Nanobody substitutions against an Actinomycetota thioesterase

Target, a thioesterase from Actinomycetota: MTLEQGLSASFDYSVREEDLSIALTSGDVPVLSTPRVIAWCEAATMAAIEGHISEQETTVGMRVRVDHVNPSGLGAMIRVSALLTRIDGRRLTFQVSAHDEHSQIAMGQVIRVIVHRQRFLERV

Starting nanobody, numbered sequentially along its chain: QVQLVESGGALVQPGGSLRLSCAASGFTGRIEIMRWYRQAPGKEREWVAGMIGSPPFPSYEDSVKGRFTISRDDARNTVYLQMNSLKPEDTAVYYCNVDDGRNYWGQGTQVTVSS

The two are predicted to dock like this:
């Protein structure tokens, strides 16, 4: 398994009621919540490196910088993509992007850190 | 049917410049990720540059940063790689790649940097 720059993944989601700001208590309007967009971006970063690190390792989120710039309503189709652009030791930097049917709705950067799975859980 | 066609590879002297093009056709959806890879003789294919999103956010492998620029023309579904200050170490076949959930590769274009 070789971790290398250029790894990527994309997912398609449909906005459901559980994804709305009011459902997550992160806002009071029925639009796709920013925390959900962030979660989808992180999922894409995990998928991008799936099979490229050992099973005894995983990655954990360290930093998320995502601009959520356009709203999306219930039933909107969202494509979320991640691209691994830099590897600094255990630190992995991804660029992320999300689009609905019309425009980019979010973009930014996610940093994940490679950790040994069991040792990391022992510190919880 | 999906097709990627690279062009612009040539023989050039060290310090010279080239612009590579990758024309994409046959895609039914939005192209989210476009990348350039290169493969030198006897070596593994390596990532050179990529872009994600619209407006695109470019990224580069360290050895080409500051010398190469990736860009795209969405109206023509074409991605470019402007290569400046070329070095003999840049000699390779350059491949365009598109990821829309599956990876698609072009046939490659040869860049040779030699005095």
């Amino acid at each position: 398994m070789t971790l290398e720059q250029g790894l990527s993944a994309s997912f398609d989601y449909s906005v459901r009621e559980e994804d709305l700001s009011i459902a997550l208590t992160s806002g009071d309007v029925p639009v796709l919540s920013t925390p959900r967009v962030i979660a989808w971006c992180e999922a894409a970063t995990m998928a991008a490196i799936e099979g490229h690190i050992s099973e005894q390792e995983t990655t954990v989120g360290m930093r998320v910088r995502v601009d959520h710039v356009n709203p999306s309503g219930l039933g909107a189709m969202i494509r979320v993509s991640a691209l691994l652009t830099r590897i600094d030791g255990r630190r992995l930097t991804f660029q992320v992007s999300a689009h609905d049917e019309h425009s980019q709705i979010a973009m930014g950067q996610v940093i994940r850190v490679i950790v040994h799975r069991q040792r990391f859980l022992e510190r919880v | 049917q999906v097709q990627l066609v690279e062009s612009g590879g040539a023989l050039v002297q060290p310090g010279g410049s080239l612009r590579l093009s990758c024309a994409a056709s046959g895609f039914t959806g939005r192209i989210e990720i476009m990348r350039w890879y290169r493969q030198a003789p006897g070596k593994e294919r390596e990532w050179v540059a990529g872009m994600i999103g619209s407006p695109p956010f470019p990224s580069y492998e360290d050895s080409v940063k500051g010398r190469f620029t990736i860009s795209r023309d969405d109206a023509r579904n074409t991605v470019y790689l402007q290569m400046n200050s070329l070095k003999p170490e840049d000699t390779a076949v350059y491949y365009c790649n598109v990821d829309d959930g599956r990876n698609y590769w072009g046939q490659g274009t040869q860049v040779t940097v030699s005095s």

All structures and binding outcomes here are computer predictions, not measurements.

Variant 1. Four binder substitutions, isoleucine 33 to tyrosine and arginine 35 to histidine in CDR1, glycine 50 to serine in CDR2, and aspartate 99 to tyrosine in CDR3, together rank far worse than the start. The original Ile33, Arg35 and Asp99 all meet target Ser8, the last two through hydrogen bonds. Three rings may crowd that strand, but the variant cannot be placed reliably enough to tell.

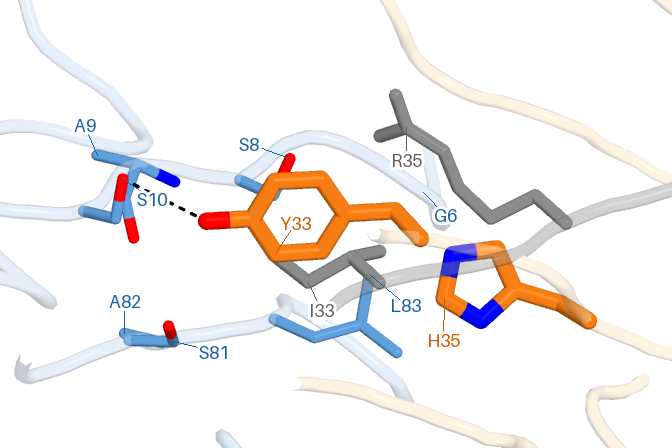
Isoleucine 33 to tyrosine and arginine 35 to histidine near target Gly6, Ser8 and Ser81, with old side chains gray, new ones orange and target residues blue. In every panel, a dashed line is a polar contact in that particular model; the text goes by what most predictions agree on, which may be fewer bonds.

Variant 2. Changing serine 54 to asparagine in CDR2 leaves computed binding about level. The serine's backbone hydrogen bond to target His99 gives way to a faint contact with target Gln104, suggesting that this bond is dispensable here. The starting design stays.

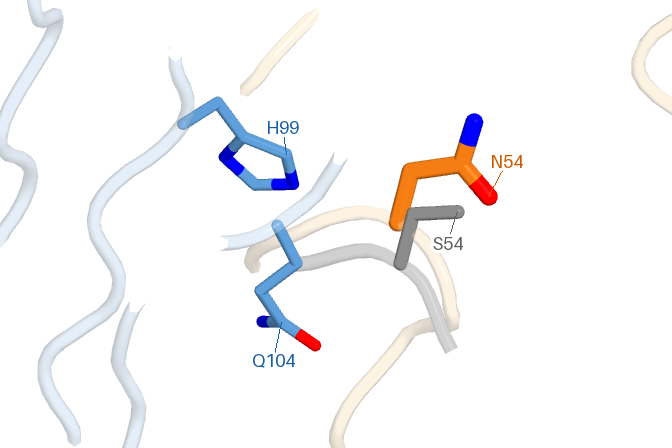
Serine 54 to asparagine, with target His99 and Gln104.

Variant 3. With glutamate 32 to isoleucine in CDR1, phenylalanine 57 to leucine in CDR2, and glycine 101 to tyrosine and asparagine 103 to glutamine in CDR3, the modelled interface improves. Where glycine had no lasting contact, Tyr101 lies against target Asp12 and Arg79 and hydrogen-bonds to both. Ile32 stays against target His99 without the glutamate's hydrogen bond, Leu57 still meets target Gln95, and position 103 remains unengaged. The tyrosine's ring and hydroxyl offer a plausible explanation, though their effect is not isolated. All four substitutions carry forward.

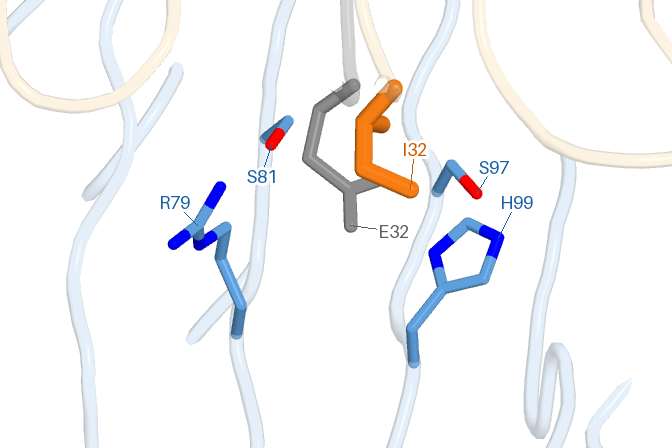
Glutamate 32 to isoleucine, with target Arg79, Ser81, Ser97 and His99.

Variant 4. Arginine 35 to glutamine in CDR1 and aspartate 100 to tyrosine in CDR3 send computed binding up. Gln35 keeps the hydrogen bond to the backbone of target Gly6 but releases target Ser8, which now bonds to binder Gln103. Binder Ile33 gains contact with target Leu83, and Tyr100 rests against target Arg79 in place of a salt bridge. The shorter, neutral glutamine may let its neighbours settle, but either substitution could be responsible. Both are kept.

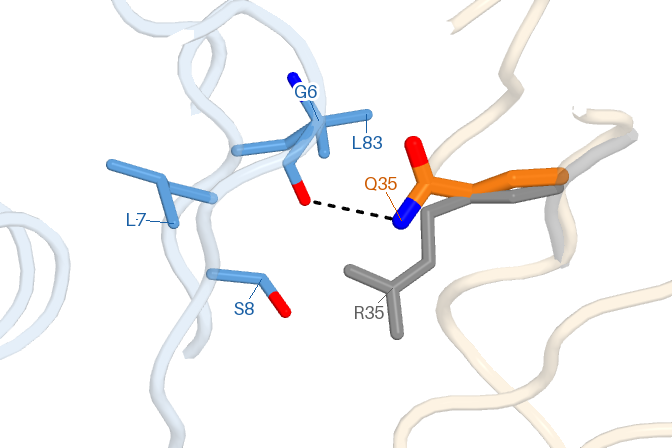
Arginine 35 to glutamine beside target Gly6, Leu7, Ser8 and Leu83.

Variant 5. Proline 56 to alanine in CDR2 ranks about the same as the best design so far and is not adopted. Neither residue engages the target consistently, and the loop apparently manages without proline's rigidity here.

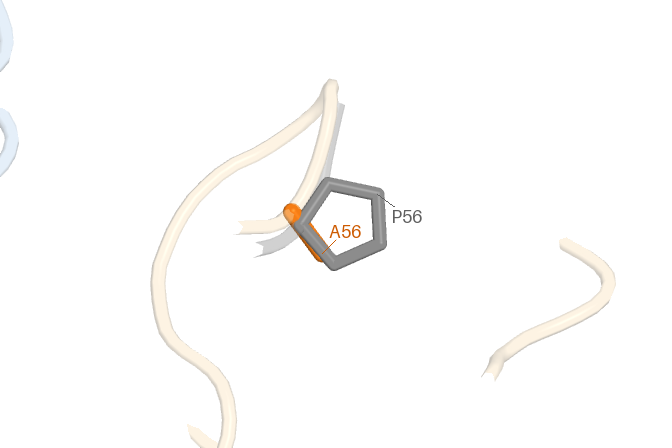
Proline 56 to alanine, with no target residue near enough to draw.

Variant 6. When isoleucine 32 to proline joins glutamine 35 to arginine in CDR1, the modelled interface deteriorates sharply. The old residues contact target His99 and Gly6 respectively, while the new ones have no dependable placement. Proline may distort the loop and arginine may crowd its neighbours, but the pair does not separate these effects.

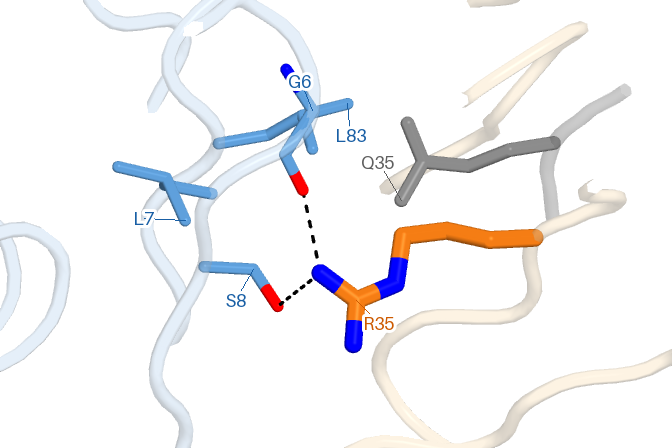
Glutamine 35 to arginine near target Gly6, Ser8 and Leu83.

Variant 7. Arginine 30 to tyrosine in CDR1 with tyrosine 100 to serine in CDR3 makes little difference to the ranking, and neither is kept. Arg30's hydrogen bond to the backbone of target His102 disappears, as does Tyr100's contact with target Arg79. Both seem peripheral, although a new bond from the backbone of binder Ser54 to target Gln104 may compensate.

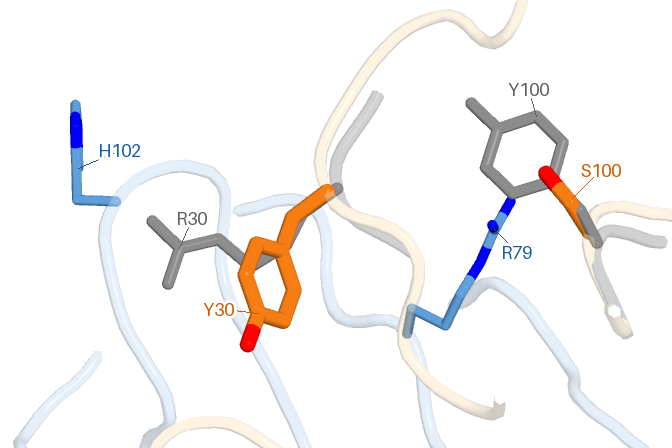
Arginine 30 to tyrosine and tyrosine 100 to serine, with target Arg79 and His102.

Variant 8. This variant combines arginine 30 to asparagine and isoleucine 33 to lysine in CDR1 with glycine 53 to lysine and serine 59 to asparagine in CDR2. Computed binding goes down steeply, and no trustworthy arrangement emerges. Beforehand, Ile33 sits against target Ser81 and Leu83, Gly53 skims target Ser97, His99 and Gln104, and Ser59 meets target Thr85. Two long, charged lysines may be hard to accommodate against these strands.

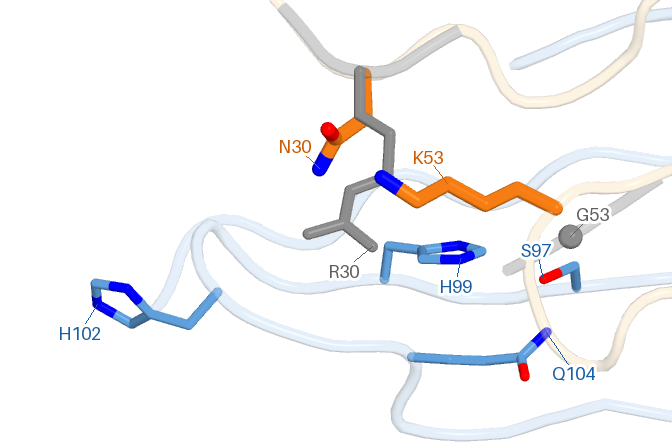
Arginine 30 to asparagine and glycine 53 to lysine, overlaid on the earlier design's pose near target Ser97, His99, His102 and Gln104.

Variant 9. Substitutions across all three loops, glutamine 35 to arginine, isoleucine 52 to leucine, tyrosine 101 to lysine and glutamine 103 to asparagine, rank much worse. Lys101 loses the tyrosine's hydrogen bonds to target Asp12 and Arg79. Arg35 reaches target Ser8, which the shortened Asn103 no longer does, and Leu52 retains most of the isoleucine's contacts but misses target Ala82. The lost CDR3 bonds are one plausible cause among several.

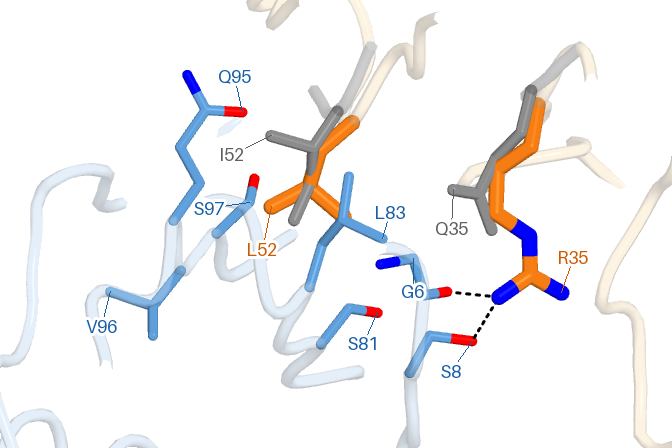
Isoleucine 52 to leucine and glutamine 35 to arginine, with target Gly6, Ser8, Leu83 and Gln95.

Variant 10. On its own, glutamine 35 to tyrosine in CDR1 makes the modelled interface deteriorate severely. Glutamine's amide hydrogen-bonds to the backbone of target Gly6, and a rigid, bulky ring probably cannot fit the same space. The variant's placement is too uncertain to confirm this.

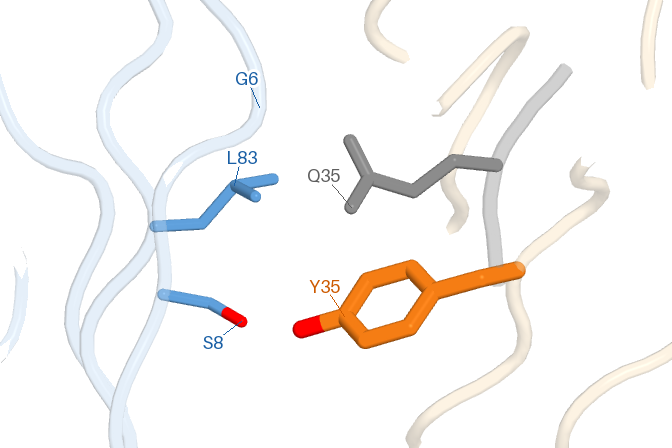
Glutamine 35 to tyrosine beside target Gly6, Ser8 and Leu83.

Variant 11. Methionine 51 to leucine, isoleucine 52 to phenylalanine and serine 54 to asparagine in CDR2 accompany tyrosine 100 to aspartate in CDR3, and the result ranks far worse. Phe52 touches the same target residues as isoleucine, Asp100 restores the salt bridge to target Arg79, and binder Ile33 loses target Ser81. These contacts hardly explain so large a drop, though the bigger ring might disturb the fit.

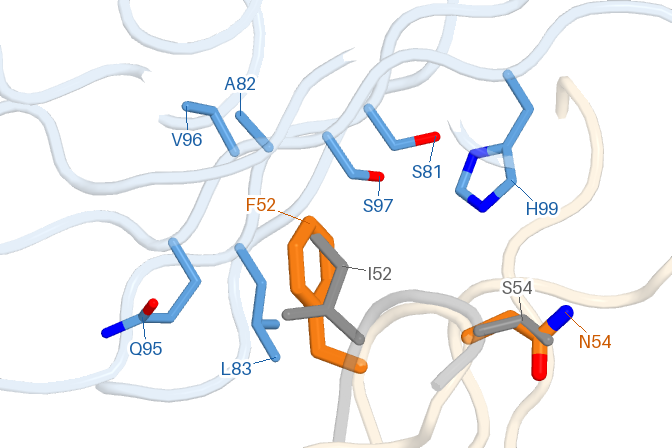
Isoleucine 52 to phenylalanine and serine 54 to asparagine, with target Ser81, Leu83, Gln95 and His99.

Variant 12. With methionine 51 to glutamate, glycine 53 to leucine and serine 59 to glycine in CDR2, plus tyrosine 100 to methionine in CDR3, computed binding falls a long way. Leu53 gains contacts with target His99 and Gln104, but Gly59 and Met100 only graze the target. Binder Tyr37 and Gln103 lose their hydrogen bonds to target Gly6 and Ser8, and binder Ile52 leaves target Leu83. Bulk at 53 may tip the binder away from those strands.

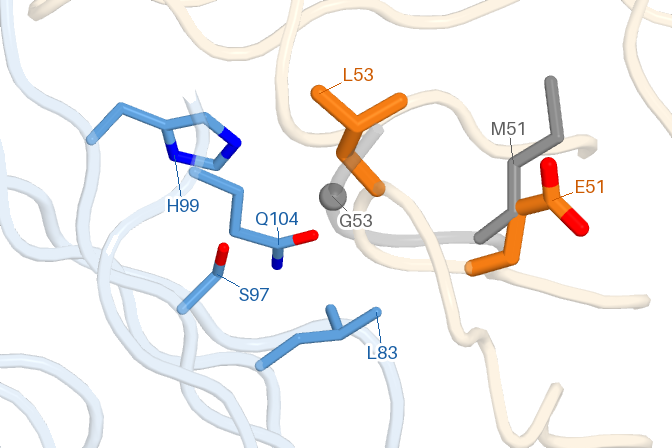
Glycine 53 to leucine and methionine 51 to glutamate, with target Leu83, Ser97, His99 and Gln104.

Variant 13. Glutamine 35 to arginine, this time alone, ranks far below the best design so far. Arg35 hydrogen-bonds to both Gly6 and Ser8 of the target, yet binder Gln103 loses Ser8 and binder Ile33 loses target Leu83, undoing the gains of variant 4. Arginine's extra bond seems to come at its neighbours' expense. This substitution could also account for much of the decline in variants 6 and 9.

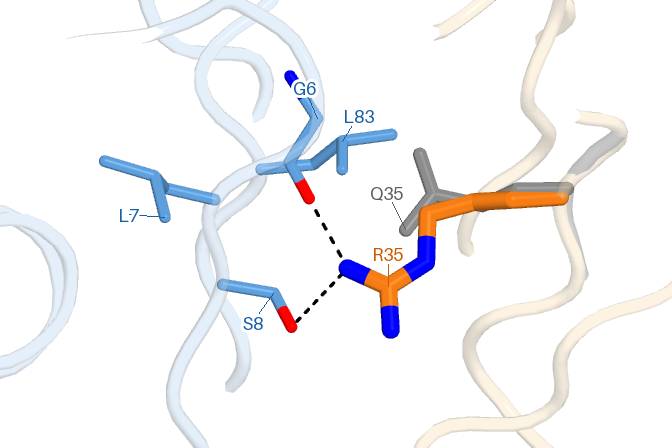
Glutamine 35 to arginine, with target Gly6, Leu7, Ser8 and Leu83.

Variant 14. Pairing arginine 30 to proline in CDR1 with glycine 53 to valine in CDR2 brings a large deterioration in the modelled interface. Position 30 exchanges its bond to target His102 for a backbone bond to target Arg79, while Val53 finds no stable partner. Binder Ser54 and Pro55 gain contacts with target Gln104 and Met107, but binder Ile52 loses target Ser81 and Ala82. CDR2 appears to shift off its seat, which either substitution could cause.

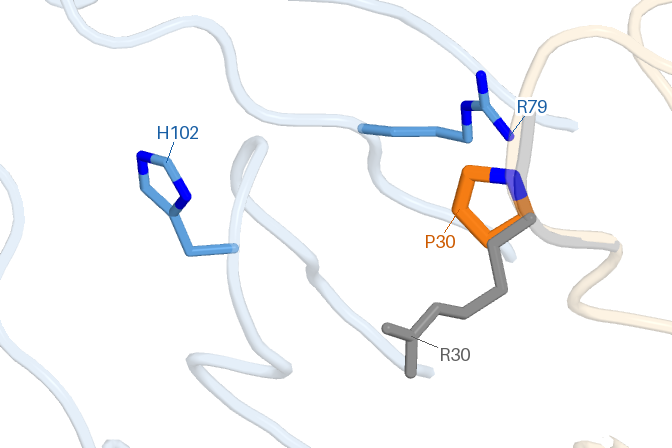
Arginine 30 to proline near target Arg79 and His102.

Variant 15. Isoleucine 31 to glycine, isoleucine 32 to glutamate and glutamine 35 to arginine in CDR1, with tyrosine 101 to lysine in CDR3, drive computed binding sharply down. Gly31 gains a backbone bond to target Ser81, but Glu32 loses target His99, and Arg35 again replaces binder Gln103 at target Ser8. Arginine may suffice to explain the result. Lys101 probably adds a penalty by trading the tyrosine's bonds for a positive charge beside target Arg79.

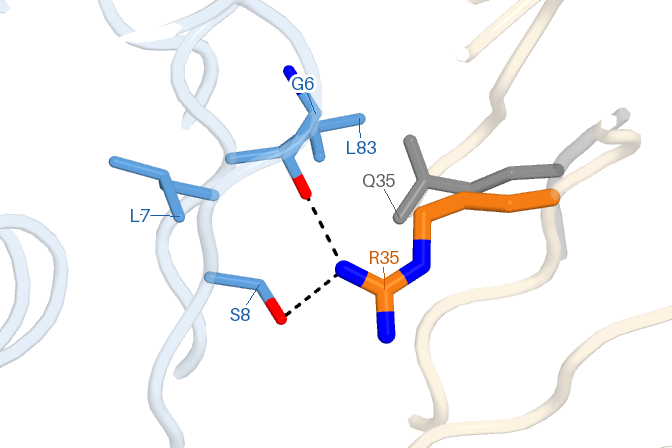
Glutamine 35 to arginine alongside target Gly6, Ser8 and Leu83.

Variant 16. After isoleucine 32 to threonine, isoleucine 52 to valine, aspartate 99 to glutamate and tyrosine 100 to phenylalanine, spread over the three loops, the ranking is essentially unchanged. The smaller Val52 keeps only target Gln95, and Phe100 merely brushes target Arg79. However, Thr32 adds a hydrogen bond to target Ser81, and the longer Glu99 lies along target Ser8 and Ala9 to bond with Ser10. Gains may offset losses, and the set is not carried forward.

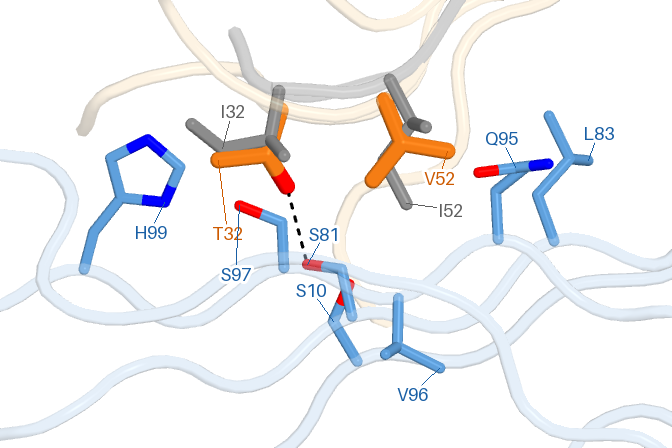
Isoleucine 52 to valine and isoleucine 32 to threonine, with target Ser81, Leu83, Gln95 and His99.

Variant 17. Leucine 57 to threonine in CDR2 ranks better and is kept. Both side chains rest against target Gln95. Elsewhere, binder framework residue Trp47 gains contact with target Thr85, while binder Arg30 loses its bond to target His102. A smaller, more polar residue may suit the glutamine and let the framework approach more closely.

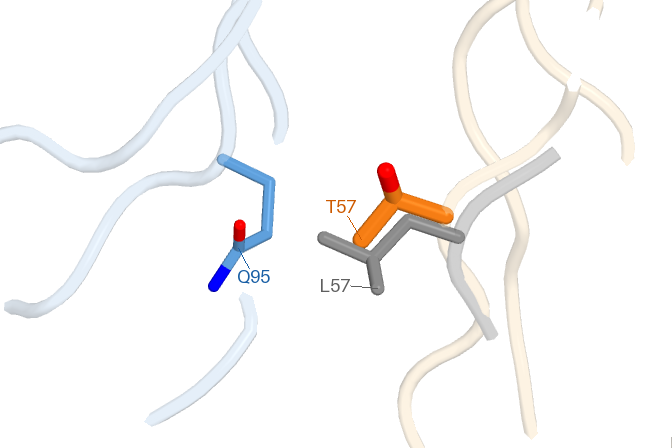
Leucine 57 to threonine beside target Gln95.

Variant 18. Arginine 30 to lysine in CDR1, proline 55 to threonine and threonine 57 to aspartate in CDR2, and aspartate 99 to leucine in CDR3 greatly lower computed binding. Leu99 covers target Ser8 and Ala9 but cannot supply aspartate's hydrogen bond. Asp57 scarcely reaches target Gln95, and binder Trp47 and Ser54 lose target Thr85 and His99. New bonds from binder Ser54 and Thr55 to target Gln104 apparently do not compensate, though no single cause is isolated.

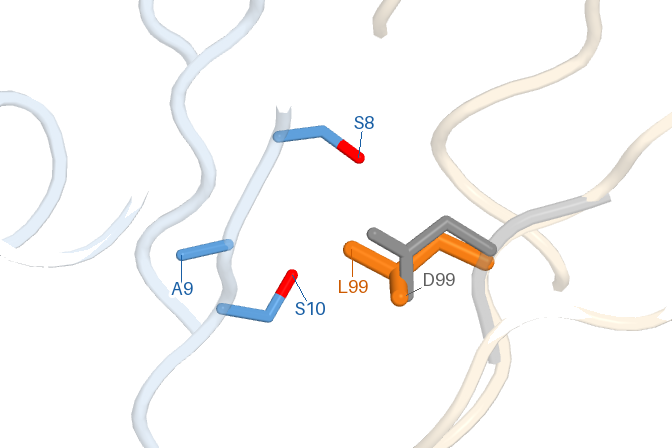
Aspartate 99 to leucine, with target Ser8, Ala9 and Ser10.

The best design overall is variant 17, which ranks far above the start and has a confidently predicted interface. It carries Ile32, Gln35, Thr57, Tyr100, Tyr101 and Gln103.

Final sequence: QVQLVESGGALVQPGGSLRLSCAASGFTGRIIIMQWYRQAPGKEREWVAGMIGSPPTPSYEDSVKGRFTISRDDARNTVYLQMNSLKPEDTAVYYCNVDYYRQYWGQGTQVTVSS

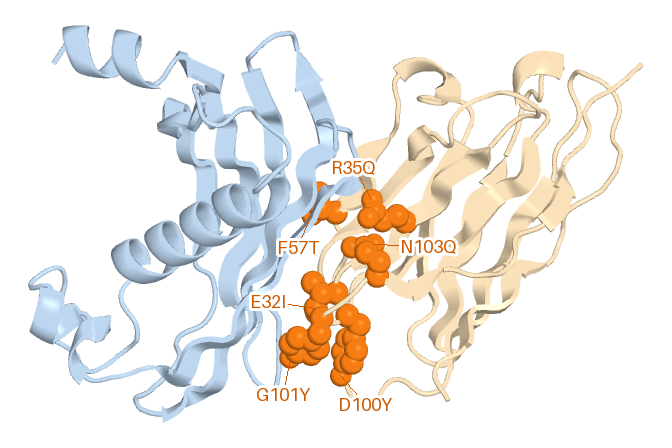
The whole final complex, with the target pale blue, the binder pale orange and side chains that differ from the start as orange spheres.

The predictions favor a binder that fits closely across the target's strands. The clearest preferences are glutamine at binder position 35, bonding to the backbone of target Gly6, and a small, neutral threonine at 57 against target Gln95. Compact aliphatic residues fill the centre, with Ile33 on target Ser81 and Leu83, Ile52 spanning target Ser81 to Leu83 and Gln95 to Ser97, and Ile32 on target His99. Hydrogen-bonding side chains flank them: Asp99 and Gln103 at target Ser8, and Tyr101 at target Asp12 and Arg79. Evidence for these central and flanking positions comes only from combined substitutions, one set of which tolerates Thr32, Val52 and Glu99. Binder positions 30, 54, 56 and 100 also accept some change.

The predictions argue against arginine or tyrosine at 35 and, less certainly, against bulky or charged residues at 33, replacing Gly53, and lysine at 101 near target Arg79. They do not favor extra bonds to the target's Gln104 loop when contacts on the strands are lost in exchange.